# Side-chain changes in a nanobody directed at a Gordonia DUF3263 protein

A surface that mixes aromatic rings with charged and polar groups poses a double problem: a binder must cover the nonpolar parts without stranding polar atoms away from water. The site examined here, a largely helical face of a DUF3263 domain-containing protein from Gordonia, was such a surface. All structures and binding effects described below were predicted by computation, and none was measured in a laboratory.

Target sequence: MTNALHDTRNDVAREMARYLEQWAPFGGGDDEIFTTFGVSPSVFYSRLVHSLRVDPSLVVAHDVDKLIAYCVRKAGIAADAHAR

Starting nanobody (VHH) sequence: QVQLVESGGGSVQAGGSLRLSCAASGSVSSIDKMGWFRQAPGKEREGVAALYVGRSTPYYANSVKGRFTVSLDNAKNTVYLQMNSLKPEDTALYYCAANLDTENYDYGGDDSVYWGQGTQVTVSA

The two are predicted to dock like this:
């Protein structure tokens, strides 16, 4: 009972957050998001903004505010207006 | 400033093993995260393995999980990539990367990430 339902939901959110922690410092990882999680990069980053604001303990890195700011930028809120 | 020097690349038959090393020098106390990336001809660069210095379990790309192991020798400021059961698909130029943890840098910015020159790994069928 303790293993199946709670672990699966928390595991997905935690897996997404761990993936973010893994590659955000290098600015990478967008190419593998869909194959890993079944969502677009913009959806991935938008969900992480919400999840990290609700539960910062999803990440073990000490700079959760940097990660949130990164996710806001990657969700395409303003930065893609100047793509060349 | 951080300098990264990779070594250990080469040619090997499928099923073989190689061990890559990446020695860091310069302002190494500022390094927060180190990782390995690779780029095959005509493909985008992809992450392979990474770890935070001094904490947390290493992360691996699904394509290498169970075959590759990343480790760190903090005393030598050197990260290693042990590559076992190599496949032709692993053929690529392998890069070491380091992220510096400073309050003045945004993640993924040009001033926060340092890259090595790369070391070639070629796996023959």

Residues are numbered sequentially along each chain, not by an antibody scheme. In the starting model, the binder's K33, F37, A50, A97, N99 and V113 gathered around target Q22, W23, P25 and F26, while CDR3 reached toward the target helix bearing K66 and Y70. Every change was made in the binder, beginning from the running best.

## D101N and G108N

With D101N and G108N in CDR3, predicted affinity fell. D101 had lain near the like-charged target D63, and G108 had grazed target A24 through G27. The variant could not be placed reliably, so its contacts were unknown. Removing a repulsion seems harmless, which suggests that an asparagine may have crowded the space at 108, although neither change was tested alone.

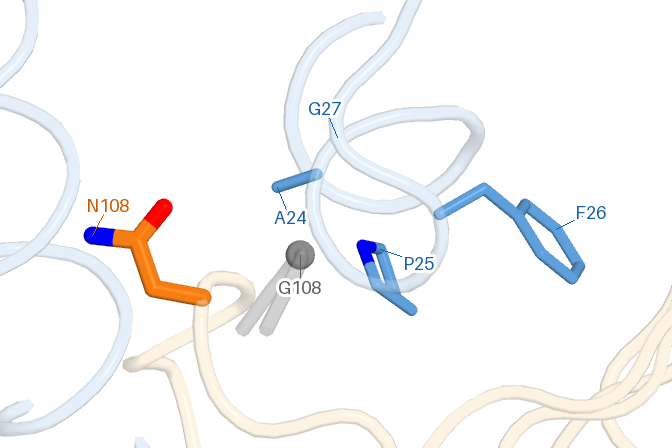
G108N overlaid on the earlier pose beside target A24, P25, F26 and G27, with the old side chain gray, the new one orange and target residues blue. In every panel, a dashed line is a polar contact in that particular model; the text goes by what most predictions agree on, which may be fewer bonds.

## Y52K and A97L

Combining Y52K in CDR2 with A97L in CDR3 was predicted to weaken binding. Y52 had hydrogen-bonded to the backbone of target E21, and A97 had rested against target F26. No dependable binding mode emerged. Leucine may have been too large beside F26, or lysine a poor substitute for the ring.

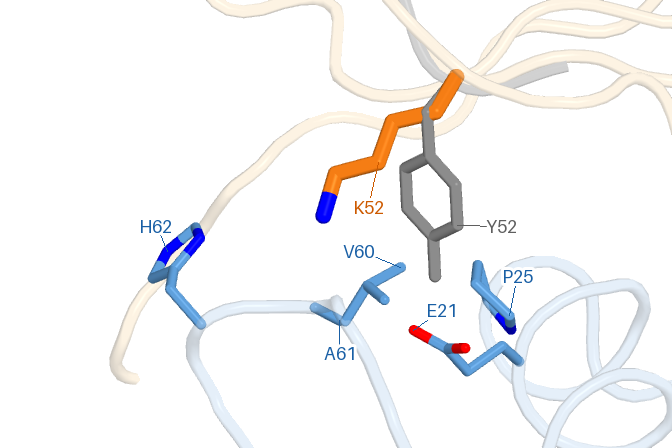
Y52K overlaid on the earlier pose, with target E21, P25, V60, A61 and H62.

## A50D and Y107Q

The design carrying A50D and Y107Q underperformed in silico, and its position on the target was uncertain. A50 had touched target W23, while Y107 had lain among target A24, P25, K66, L67 and Y70, with a backbone hydrogen bond to R73. Both a charge beside tryptophan and the loss of a broad aromatic contact were plausible costs.

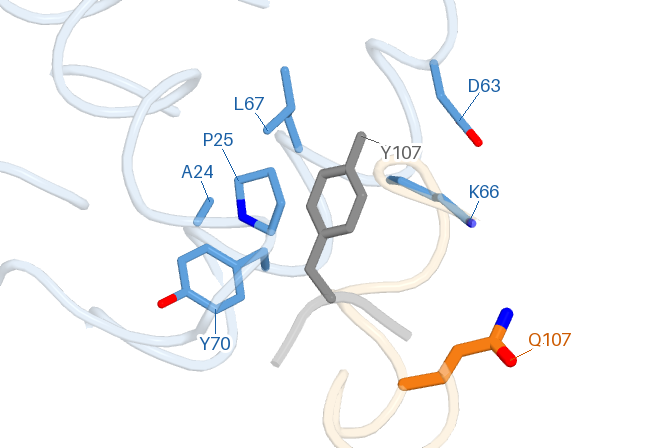
Y107Q overlaid on the earlier pose, with target A24, P25, D63, K66, L67 and Y70.

## N99H and Y105F

Predicted affinity rose with N99H and Y105F, and this design became the running best. N99 had touched target P25 and hydrogen-bonded to its backbone; histidine gave up the bond but lay against both P25 and F26. F105 kept the backbone hydrogen bond to target K66, which needs no tyrosine hydroxyl. Ring contact at 99 may explain the gain, but the changes were not separated.

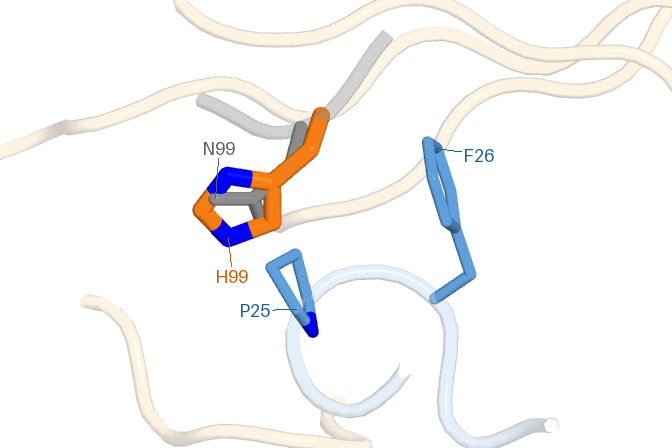
N99H beside target P25 and F26.

## K33D and F105D

K33D and F105D left predicted affinity about the same, and neither was retained. In CDR1, K33 had hydrogen-bonded to target E21 and Q22. Aspartate lost those bonds, stayed against P25 and F26, and bonded to target H62. D105 preserved the backbone bond to K66. Binder Y52 and Y107 also gained contact with H62 while losing E21 and A24 respectively, so gains and losses may have cancelled.

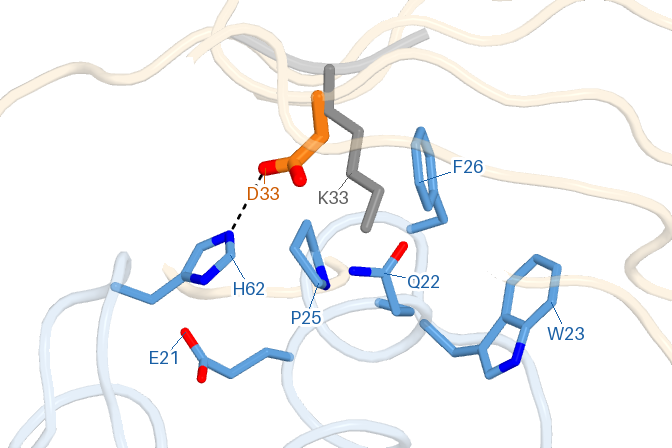
K33D with target E21, Q22, W23, P25, F26 and H62.

## K33Y, A50S, T57S and Y59M

K33Y, together with A50S, T57S and Y59M in CDR2, was predicted to strengthen binding, and all four entered the running best. Y33 traded the lysine's hydrogen bonds for a ring spread over target E21, Q22, P25 and F26. S50 kept alanine's contact with W23 and added hydrogen bonds with Q22. S57 bonded to target R18, which threonine had only brushed, and flexible M59 added R18 to the tyrosine's contacts with Y19, Q22 and W23.

Elsewhere, binder N62 met target E32, and Y52 lost its bond to E21. Closer coverage of the helix around Q22 probably helped, though no single change could be credited.

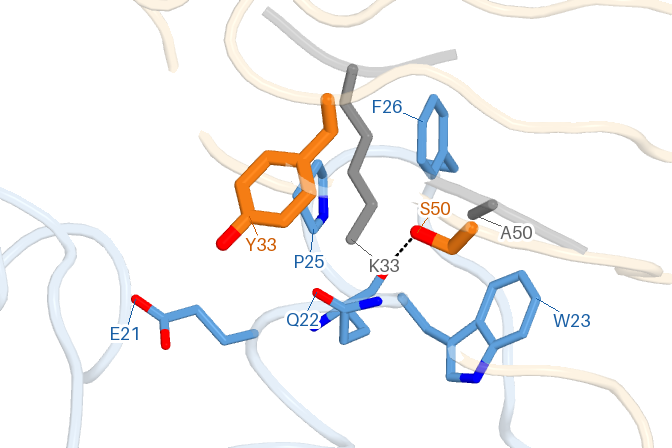
K33Y and A50S with target E21, Q22, W23, P25 and F26.

## S50W and G108F

Predicted affinity fell sharply with S50W and G108F, and the model gave no trustworthy placement. S50 had fitted against target Q22 and W23, while G108 had skimmed A24, G27 and Y70. Large rings probably overfilled one or both spaces, and tryptophan also removed the serine hydroxyl.

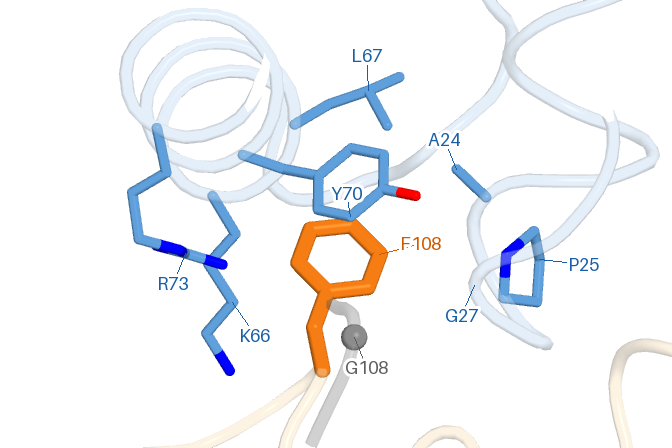
G108F overlaid on the earlier pose, with target A24, P25, G27, K66, L67, Y70 and R73.

## L51M and F105M

The design with L51M and F105M was expected to be a weaker binder. Position 51 lost its faint contact with target Q22, and M105 still touched K66 but lacked the backbone hydrogen bond. The binder shifted, gaining a salt bridge from D106 to target R73 while Y33 lost contact with Q22 and S50 lost its backbone bond there. The new ion pair apparently did not repay those losses.

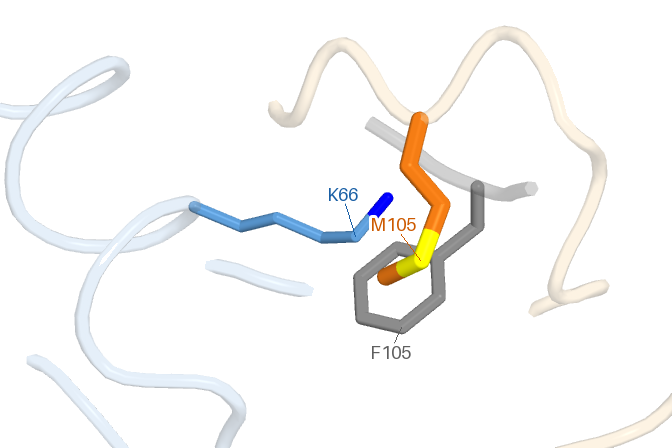
F105M beside target K66.

## R55D and P58T

R55D and P58T in CDR2 outperformed the running best in silico and were carried forward. R55 had scarcely reached target V60, and D55 had no lasting contact. T58 kept proline's backbone hydrogen bond to target R18. Binder S57 gained a bond to Q22, while S50 lost its backbone bond to Q22 and H99 lost contact with F26. These exchanges did not clearly explain the gain; replacing rigid proline may have let the loop settle.

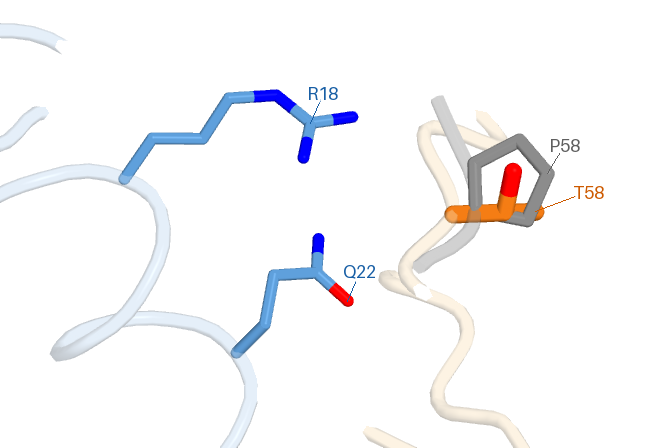
P58T with target R18 and Q22.

## D101Y and S112N

Predicted affinity held roughly steady with D101Y and S112N, so the running best stood. Tyrosine lay against target H62, which aspartate had only grazed, and position 112 made no consistent contact in either form. The added ring contact seemed to be worth little.

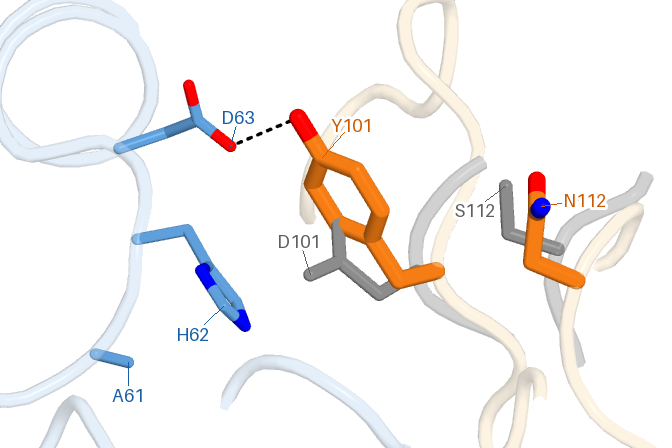
D101Y and S112N with target A61, H62 and D63.

## M34I, S50I, Y52V and V113R

Together, M34I, S50I, Y52V and V113R were predicted to weaken binding greatly. Position 34 remained marginal to target F26. I50 touched F26 instead of Q22 and W23, forfeiting serine's hydrogen bonds, and V52 largely withdrew from target A61. R113 kept valine's contact with F26 and bonded to the P25 backbone, but brought its positive charge near target R73.

The binder moved, and Y33 exchanged its hold on E21 and Q22 for a bond to H62. Disruption around Q22 and charge repulsion were both likely contributors.

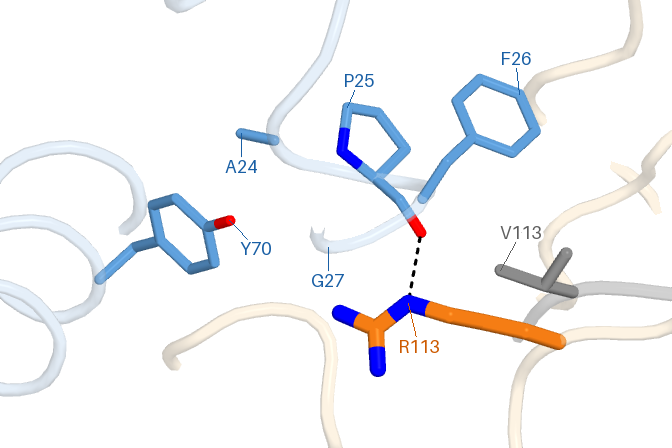
V113R with target A24, P25, F26, G27 and Y70.

## V53T and D101Y

Pairing V53T with D101Y made no appreciable difference in silico, and both were set aside. Neither residue at 53 engaged the target steadily. Y101 this time touched and hydrogen-bonded to target D63, replacing aspartate's faint contact with H62. Such a bond may have done little more than replace one to water.

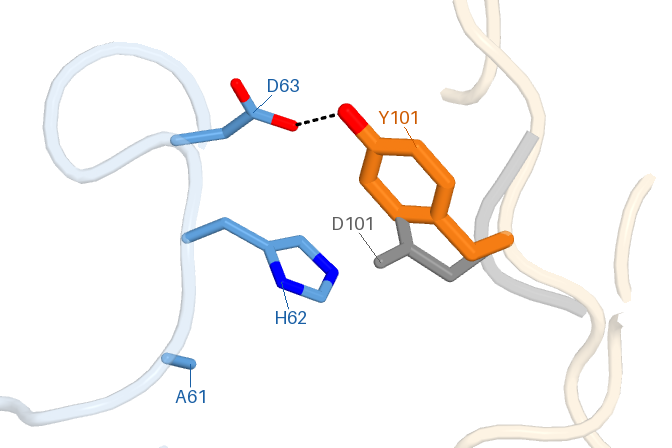
D101Y with target A61, H62 and D63.

## S57N and N104E

S57N and N104E lowered predicted affinity. S57 had bonded to target Q22 through both backbone and side chain; asparagine kept only the side-chain bond, and neighbouring T58 lost its backbone bond to target R18. E104, like the asparagine before it, only brushed target K66 and formed no salt bridge. The larger residue at 57 may have pushed CDR2 out of alignment.

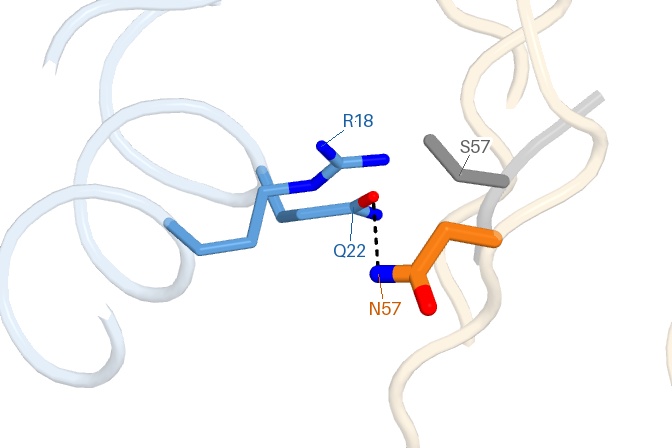
S57N with target R18 and Q22.

## L100V and D101Y

The design with L100V and D101Y was expected to bind about as well as the running best and was not adopted. Position 100 had no stable target contact before or after, and Y101 again hydrogen-bonded to target D63. With three different partner changes, tyrosine at 101 had brought no clear predicted benefit.

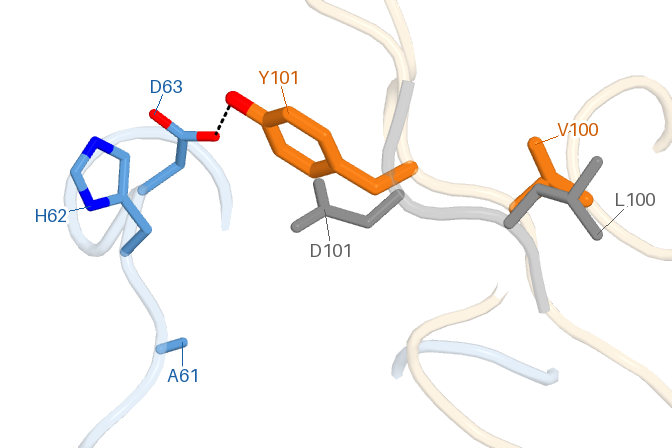
D101Y and L100V with target A61, H62 and D63.

## A97F and V113N

A97F and V113N caused a large drop in predicted affinity and left the binding mode unresolved. Both original side chains had lain against target F26. Phenylalanine may have occupied room that the target ring needed, while asparagine offered a polar amide in place of a nonpolar surface.

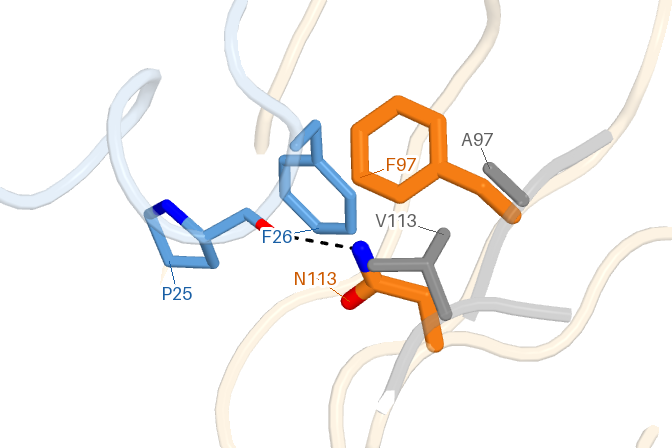
V113N and A97F with target P25 and F26.

## Y33W and A97D

With Y33W and A97D, the design underperformed severely in silico and could not be positioned with confidence. Y33 had spanned target E21, Q22, P25, F26, A61 and H62 and bonded to the E21 backbone. Tryptophan may not have fitted there, and aspartate at 97 would have put a charge against F26. Every replacement of A97 had accompanied a predicted loss, though always alongside another change.

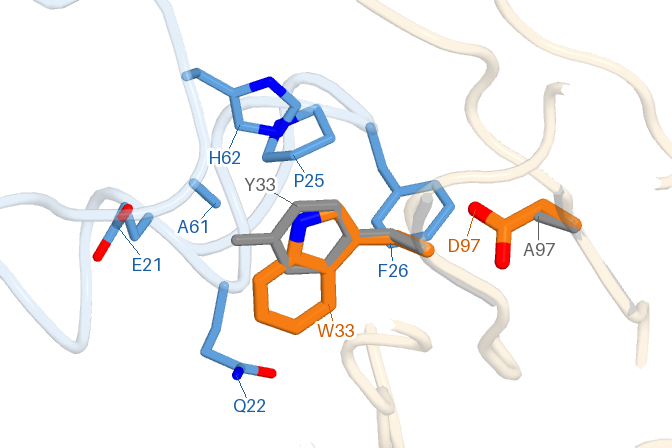
Y33W and A97D overlaid on the earlier pose, with target E21, Q22, P25, F26, A61 and H62.

## The final design

The best design overall carried K33Y, A50S, R55D, T57S, P58T, Y59M, N99H and Y105F. It was expected to be a far stronger binder than the starting nanobody, although its modelled interface was only moderately confident.

Final sequence: QVQLVESGGGSVQAGGSLRLSCAASGSVSSIDYMGWFRQAPGKEREGVASLYVGDSSTMYANSVKGRFTVSLDNAKNTVYLQMNSLKPEDTALYYCAAHLDTENFDYGGDDSVYWGQGTQVTVSA

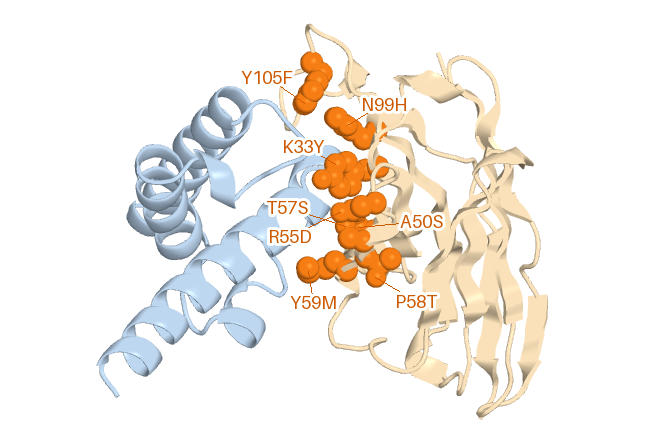
The final complex, with the target pale blue, the binder pale orange and side chains that differ from the start as orange spheres.

## What the target wants from a binder

The predictions favored close, uncharged cover for target W23, P25 and F26, supplied by binder Y33, F37, H99, a small A97 and a nonpolar V113. Along target R18 to Q22, they favored small hydroxyl side chains at 50 and 57, threonine at 58 with its backbone bonded to R18, and flexible methionine at 59. Toward target K66 and Y70, they favored a broad tyrosine contact at 107, glycine at 108 and an intact backbone bond at 105, which tyrosine, phenylalanine and aspartate all provided.

The predictions argued against bulk or charge at 50 and 97, side chains at 108, a positive charge near target R73, and shifts that loosened the hold on Q22. Changes at 53, 100 and 112, and tyrosine at 101, made little computed difference. Because changes were always made in groups, these preferences remain inferences about the individual positions.